Mutating a minibinder against a Streptomyces DUF6302 family protein

The target is a DUF6302 family protein from Streptomyces.

Target sequence: MTTPTCLGTPPITLRPAREAYDYDYYRVRLADPGLLDTAAAVRIFRAPLLAVPVGGLRRGGFMSFDMLALAVAARFLLAGRPGFPDLRVRWSPYRDTCHTVEWGAPSPEWWVDDATTGRFYGYSEAAISRHLRAYSP

Starting binder: MKRLSFAALLDFVRGVEDLPEAEMRRRAREFLRLYGDDEELIEESAERIVRILLAARARPRGPRPFEEALQSVASVAAQVVWESGGDFESR

In silico complex, binder last:
């Protein structure tokens, strides 16, 4: 069967944040869920993925895609929106996987502990504690 | 026609992230077959999912490598769902 692949560019558009299928994942993890009032959903194909703005305790943000073109397109869609300063696309260090669009302050280095990283992304102490317990011996 | 939920995706990723590569690939195929029937696309997509998950495993554990993997797997799954005429569940 010949399945249509979007010629050159996958379908991508912005939608209201509440359409994001991962909206509740962030709502329950953010220290300030009010940030979601200015979020947007980046819909790739029919999958609306949440883009969470910086603000308050959240110093940076990112989205990750399996195709670089999606990260580039997301950067253009988010450009100029409040809460998405310093948009940049980062090619994956693991080649052809997990390409990112980032915004806000520079991302924590790989050696920074999980609690500090969680605070950088504005996650609540409860969400950070839950993460640490899940990966603690 | 199945609708892909965040909970289903999260359960899939958490269920396979520590498995041997061969088992991870088998589980990825099974997962994608819930949402599509184009075997060529499914094979390609499963291999991309395996690469994403192995790349995440190679990094120090943390919330960002996990979330990068989850979102990237979602973008792979999105194509399979799209090609099958399916959809994602809201919220």
């Amino acid at each position: 069967m010949t399945t249509p692949t979007c010629l050159g560019t996958p379908p991508i558009t912005l939608r209201p944040a509440r359409e994001a299928y991962d909206y509740d994942y962030y709502r329950v993890r953010l220290a300030d869920p009010g940030l979601l009032d200015t979020a947007a959903a980046v819909r790739i194909f029919r999958a609306p993925l949440l883009a969470v703005p910086v603000g308050g305790l959240r110093r940076g943000g990112f989205m990750s895609f399996d195709m670089l073109a999606l990260a580039v397109a997301a950067r253009f869609l988010l450009a100029g929106r409040p809460g998405f300063p310093d948009l940049r696309v980062r090619w994956s260090p693991y080649r052809d996987t997990c390409h990112t669009v980032e915004w806000g302050a520079p991302s924590p280095e790989w050696w920074v502990d999980d609690a500090t990283t969680g605070r950088f992304y504005g996650y609540s102490e409860a969400a950070i504690s839950r993460h640490l317990r899940a990966y603690s011996p | 026609m199945k609708r892909l939920s965040f909970a289903a995706l999260l359960d899939f990723v958490r269920g396979v992230e520590d498995l041997p590569e061969a088992e991870m690939r088998r589980r990825a195929r099974e997962f994608l077959r819930l949402y599509g029937d184009d075997e060529e696309l499914i094979e390609e997509s499963a291999e991309r999912i395996v690469r994403i998950l192995l790349a995440a495993r190679a990094r120090p554990r943390g919330p960002r490598p996990f979330e990068e993997a989850l979102q990237s797997v979602a973008s792979v799954a999105a194509q399979v769902v799209w090609e099958s005429g399916g959809d994602f569940e809201s919220r």

All structures and binding effects here are computed predictions, not measurements.

1. The first variant combines binder mutations R59F, A74W and G85W. Loop residue R59 rests on target Y94, A74 in helix 4 grazes target Y21 and L49, and G85 grazes target R46. With these in place, the binder is predicted to fall far short of its parent, the starting design. F59 meets target P93 and Y94, W74 presses against Y21 and L49, and W85 finds no partner. The binder shifts, perhaps to accommodate the added bulk.

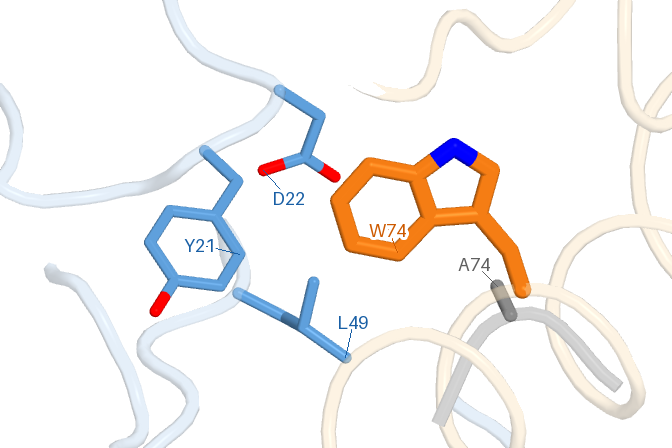
A74W beside target Y21, D22 and L49, with the old binder overlaid on the new pose (old side chain gray, new orange, target residues blue). The close-ups each come from a single predicted structure, whose polar contacts are dashed; the text goes by what most predictions agree on, which may be fewer bonds.

2. Next come R3T, near the N-terminus, and L10H, in helix 1, where neither original residue holds a target contact. This variant is a keeper, predicted to bind better, and becomes the parent. The new residues make no steady contact either. However, binder R14 leaves the like-charged target R29 and hydrogen-bonds to target Y135, while binder A74 settles against target L49. The benefit looks indirect and cannot be assigned to either mutation.

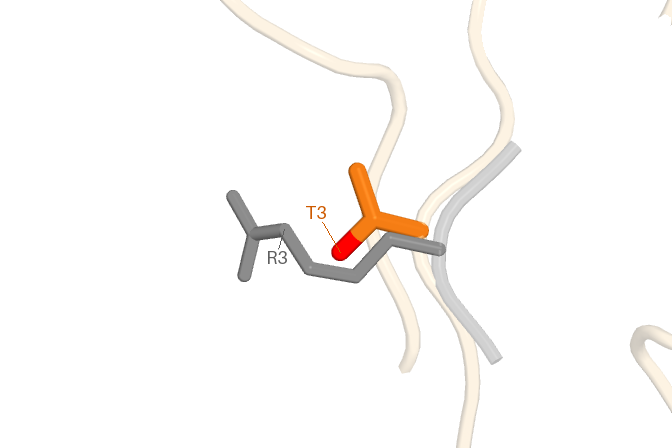
R3T, with no target residue near enough to draw.

3. R14P replaces the helix 1 arginine bonded to target Y135, and V76A trims a helix 4 valine lying against target D66. With both, predicted binding holds about steady, so the parent stays. P14 loses the tyrosine, while A76 still reaches D66. Either these side chains contribute little, or new contacts, such as binder L54 with target R95, compensate.

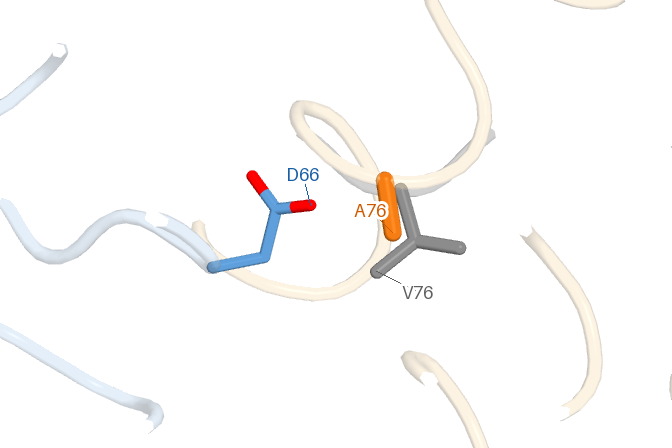
V76A next to target D66.

4. This variant carries L9A, G85L and R91L. L9 in helix 1 leans on target Y21, G85 has no partner, and the terminal R91 touches target Y23 and forms a salt bridge with D24. It is predicted to be strongly affinity-lowering. None of the replacements holds a contact, so losing both a hydrophobic contact and a charge pair is a plausible cause.

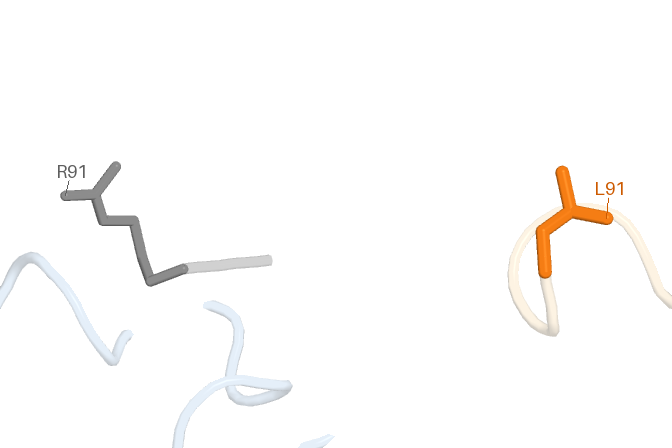
R91L with the old binder overlaid on the new pose and no target residue close enough to show.

5. Now take R64N, A78V and D87E. R64, in the loop before helix 4, lies against target F62 and Y121, pairs with E102, and hydrogen-bonds to S107 and Y121. A78 skims target I44, F45 and A47, and D87 pairs with target R46. Introduce these and you get a steep decline in predicted binding. All three positions lose contact and the binder moves. Small, polar asparagine may cover the aromatic patch poorly, and glutamate keeps aspartate's charge without keeping its salt bridge.

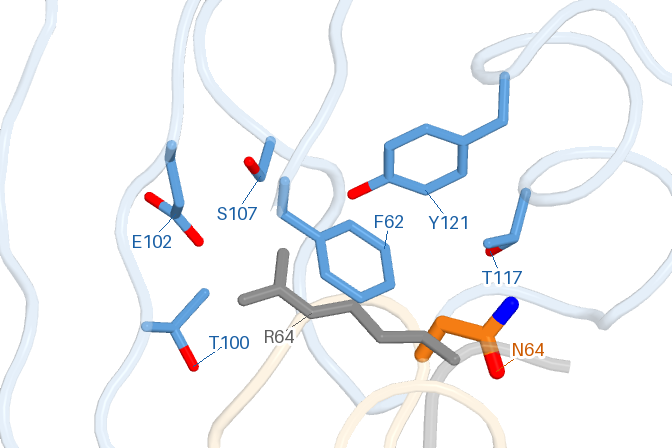
R64N amid target F62, T100, E102, S107, T117 and Y121.

6. R64L changes the same arginine, together with A74I at the alanine facing target L49. In the prediction, this binder badly underperforms the parent. L64 retains target F62 and Y121 without the polar bonds, and I74 touches target Y21 as well as L49. Leucine may not make up for the lost bonds, or isoleucine may crowd a spot sized for alanine.

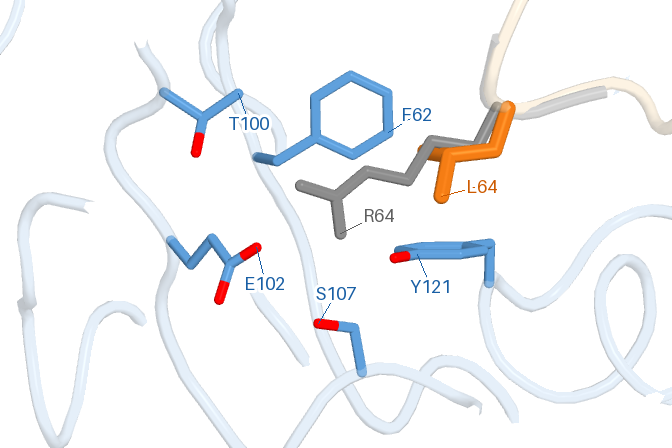
R64L with target F62, T100, E102, S107 and Y121.

7. Here the mutations are E67Q, G85A and E89D. E67 in helix 4 hydrogen-bonds to target Y25 and Y123, touches F62 and forms a salt bridge with R29. G85 has no partner, and E89 brushes target Y21. This one is a drop, with far weaker predicted binding. Neutral Q67 bonds to target Y26 and Y123 but gives up Y25 and R29, suggesting that the carboxylate suits this site. A85 and D89 make no steady contact, though replacing glycine could strain the loop.

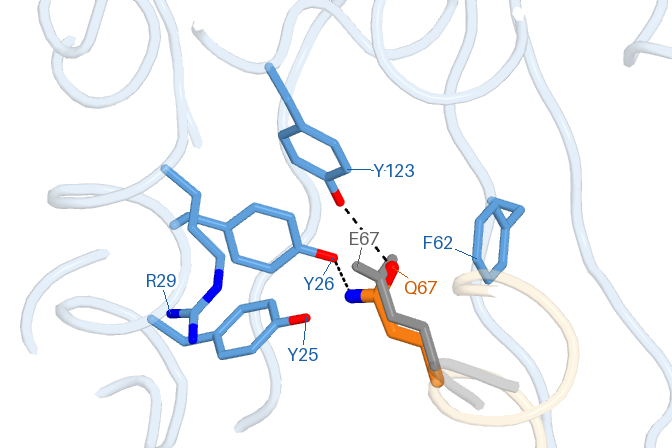
E67Q among target Y25, Y26, R29, F62 and Y123.

8. A58T changes a helix 3 residue with no target contact, and F88L changes a tail residue nestled against target Y21 and A47. With the pair, modelled binding weakens sharply. T58 only grazes target Y94, and L88 trades Y21 for R46. Binder D87 also loses its salt bridge to R46, so the aromatic ring may help position the whole tail.

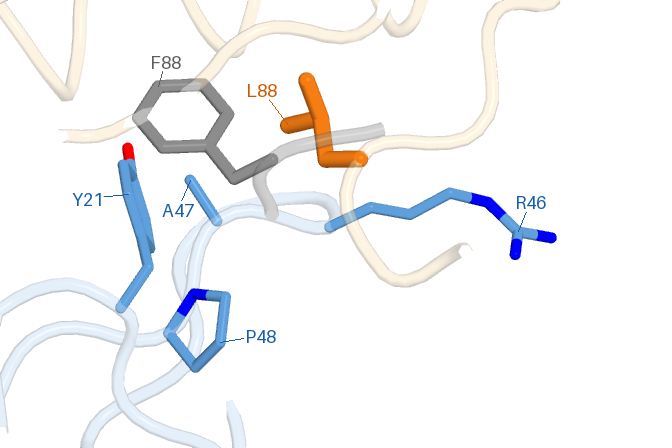
F88L near target Y21, R46, A47 and P48.

9. This variant joins R64P, at the arginine spanning target F62, E102 and Y121, with Q71H and Q79F in helix 4. Q71 hydrogen-bonds to target Y26 and the S64 backbone, and Q79 rests on target F45. The prediction marks it as heavily affinity-lowering. P64 sits against target F62, T117 and Y121, H71 keeps the hydrogen bonds, and F79 stays on F45. R64's polar bonds are gone, but the contacts do not single out a culprit.

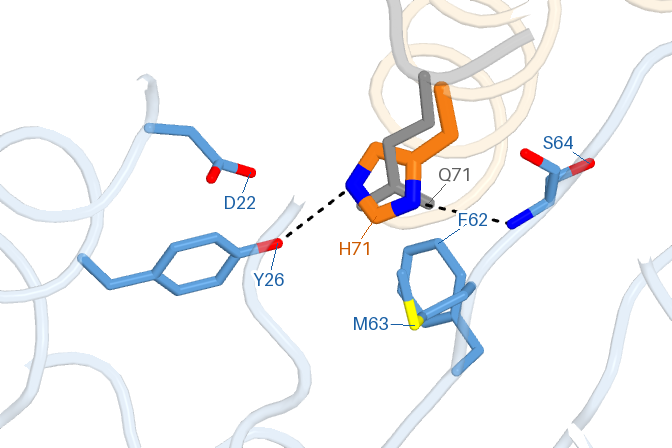
Q71H with target D22, Y26, F62, M63 and S64.

10. Next are R61H, S72H and S75N. Loop residue R61 touches target Y135. In helix 4, S72 hydrogen-bonds to target S64 and the F65 backbone, and S75 to the side chain and backbone of target D66. Make these swaps and predicted binding falls a long way. H61 keeps Y135, but H72 and N75 lose the serines' bonds and the binder shifts. Small hydroxyl side chains probably let the helix approach the target backbone closely.

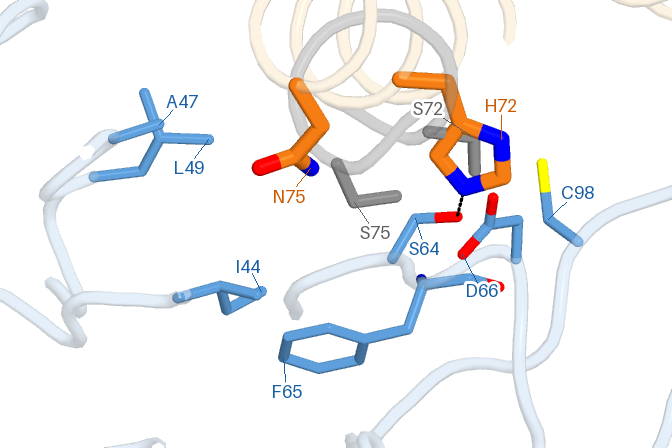
S72H and S75N facing target I44, A47, L49, S64, F65, D66 and C98.

11. L4Y and E89M replace residues that only brush target Y21, while I52L alters a helix 3 contact with target T97. The resulting binder is expected to trail the parent by a wide margin. Y4 reaches target Y21 and A47, L52 adds target C98, and M89 has no partner. Binder S72 and S75 lose contacts with target F65, so the peripheral gains may come at the central helix's expense.

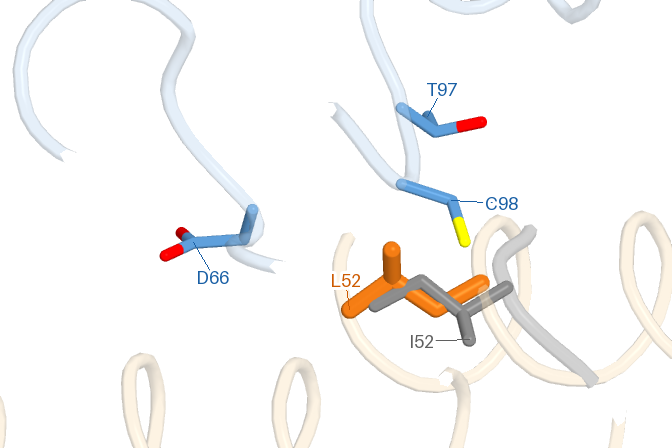
I52L beside target D66, T97 and C98.

12. E17R changes a helix 1 residue grazing target Y135, and E68K reverses a charge in helix 4 against target F62, S64 and T100. This variant is a drop, predicted to bind worse. R17 now lies on Y135 and K68 keeps the same neighbors, but binder R61 loses Y135 and binder R64 loses its bond to target S107. The added positive charge may disturb those arginines.

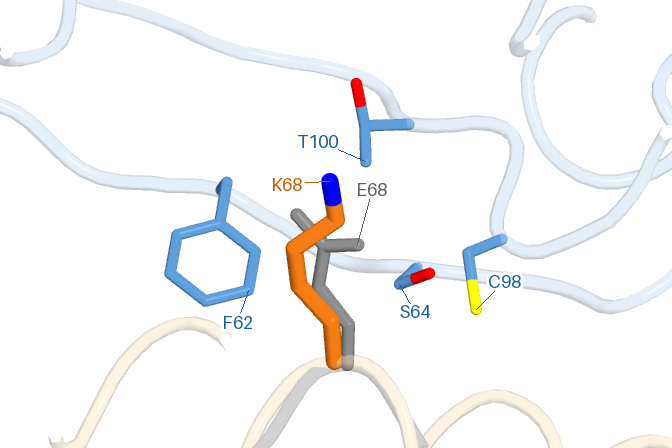
E68K against target F62, S64, C98 and T100.

13. I52H replaces the isoleucine on target T97, and G86Y replaces a loop glycine skimming target R46. With these, computed binding weakens. H52 gains hydrogen bonds to target D66 and the C98 backbone, while Y86 finds no partner. The new bonds may not repay the cost of burying a polar group, or the loop may need glycine's flexibility.

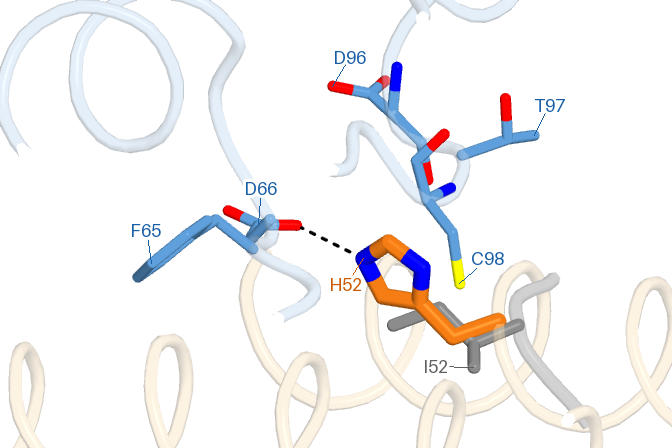
I52H with target F65, D66, D96, T97 and C98.

14. R61F, R64Y and S75D remove the residues that engage target Y135, the F62/E102/Y121 patch and D66, respectively. The variant is predicted to lower affinity greatly. The binder repositions, with F61 on target R90 and C98, and Y64 on target F62, T117, Y123 and H131. D75 hardly reaches D66, as you might expect when a hydrogen-bond donor becomes a like charge.

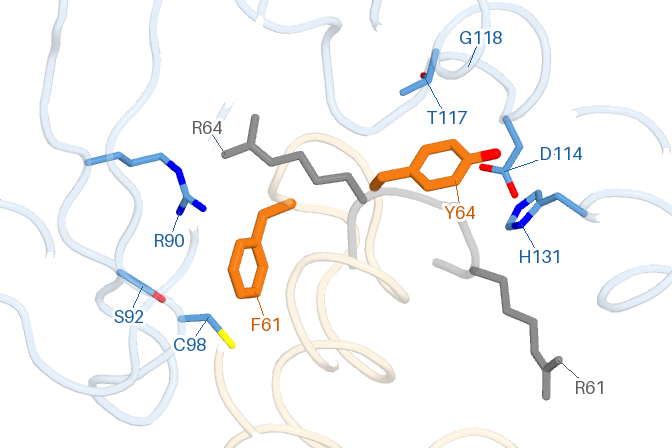
R64Y and R61F with target R90, S92, C98, D114, T117, G118 and H131.

15. R64Y returns at that same patch, now with F6V, which shrinks a helix 1 ring lying against target Y21, D22 and Y25. Introduce both and you get a large decline in modelled binding. V6 loses Y25, Y64 leaves F62 for target G118, Y123 and H131, and the pose changes. Both tyrosine variants shift, hinting that this ring fits position 64 poorly.

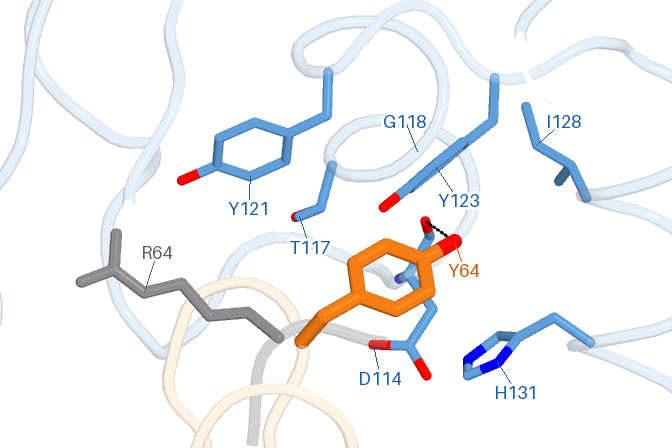
R64Y near target D114, T117, G118, Y121, Y123, I128 and H131.

16. F6V and L9V shorten both helix 1 residues that cover target Y21. With them in place, the binder is predicted to do far worse than the parent. No reliable bound arrangement emerges, so new contacts cannot be described. Valines may be too short to cover the tyrosine, or may destabilize the helix.

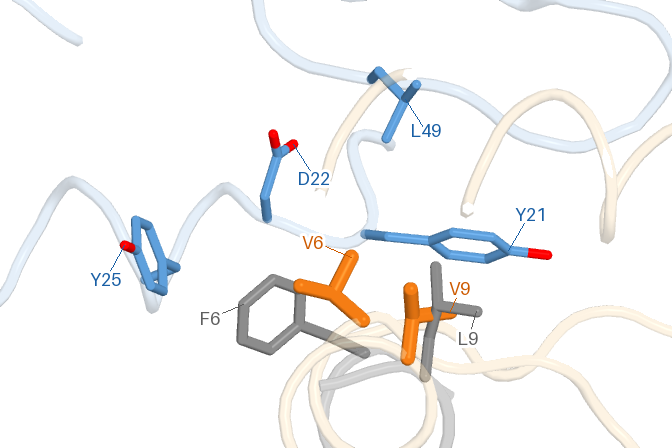
F6V and L9V with target Y21, D22, Y25 and L49.

17. R61Q alters the loop contact with target Y135, and Q71K replaces the glutamine bonded to target Y26 and the S64 backbone. This variant is a drop, with much poorer predicted binding. Q61 merely grazes target W110. K71 keeps Y26 and touches target F62, M63 and S64, but loses the backbone bond. Glutamine's amide both donates and accepts hydrogen bonds, which may suit this spot better than a charged amine.

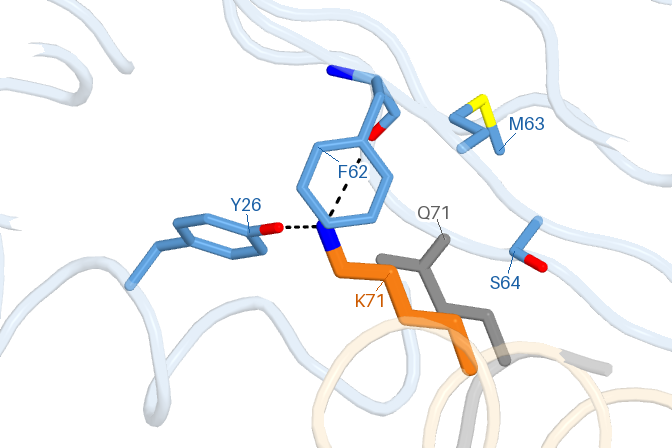
Q71K beside target Y26, F62, M63 and S64.

18. This variant combines R64P, E68Q and W82Y. R64 occupies the target's F62/E102/Y121 patch, E68 touches target F62, S64 and T100, and W82 in helix 4 lies on target F45 and R46. With these, predicted binding improves, and the variant becomes the parent. P64 fits against target F62, T117 and Y121, Q68 keeps F62 and S64, and Y82 keeps both partners. Binder E17 gains a hydrogen bond to target Y135. The salt bridge to E102 is therefore dispensable here, perhaps because proline stiffens the turn into helix 4 while covering the aromatics. R64P also appears in variant 9, so its companions matter, and no single mutation earns the credit.

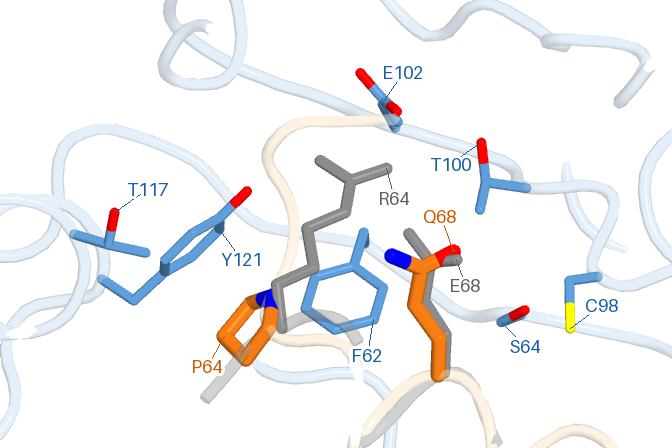
R64P and E68Q with target F62, S64, C98, T100, E102, T117 and Y121.

Variant 18 is the best design overall. It carries R3T, L10H, R64P, E68Q and W82Y, and is predicted to bind far better than the start, with a confidently modelled interface.

Final binder: MKTLSFAALHDFVRGVEDLPEAEMRRRAREFLRLYGDDEELIEESAERIVRILLAARARPRGPPPFEQALQSVASVAAQVVYESGGDFESR

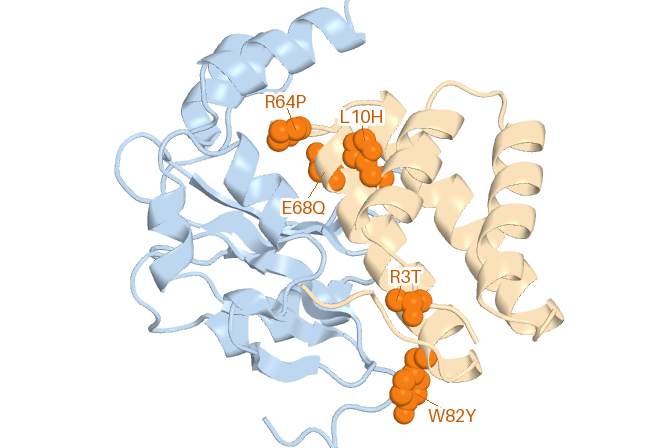
The final complex, with the target pale blue, the binder pale orange and the changed side chains as orange spheres.

So what does this target want? With the caveat that every variant changes several residues, the predictions favor a closely seated, polar helix 4. That means glutamate at binder position 67 for target Y25 and Y123, glutamine at 71 for target Y26 and S64, and serines at 72 and 75 along target S64 to D66. Just ahead of that helix, proline at 64 suits target F62 and Y121 when accompanied by Q68 and Y82.

Around target Y21, the predictions favor large hydrophobic side chains: binder F6, L9 and F88. They also favor keeping binder I52 against target T97, an aromatic at 82 against target F45 and R46, and the charge pairs of binder D87 with target R46 and binder R91 with target D24.

They argue against enlarging binder A74, S72 or S75, shrinking F6 or L9, replacing the glycines at 85 and 86, and putting lysine at 68 or 71 or tyrosine at 64. Extra contacts alone are a poor guide, since several variants gain them and are still predicted to bind worse.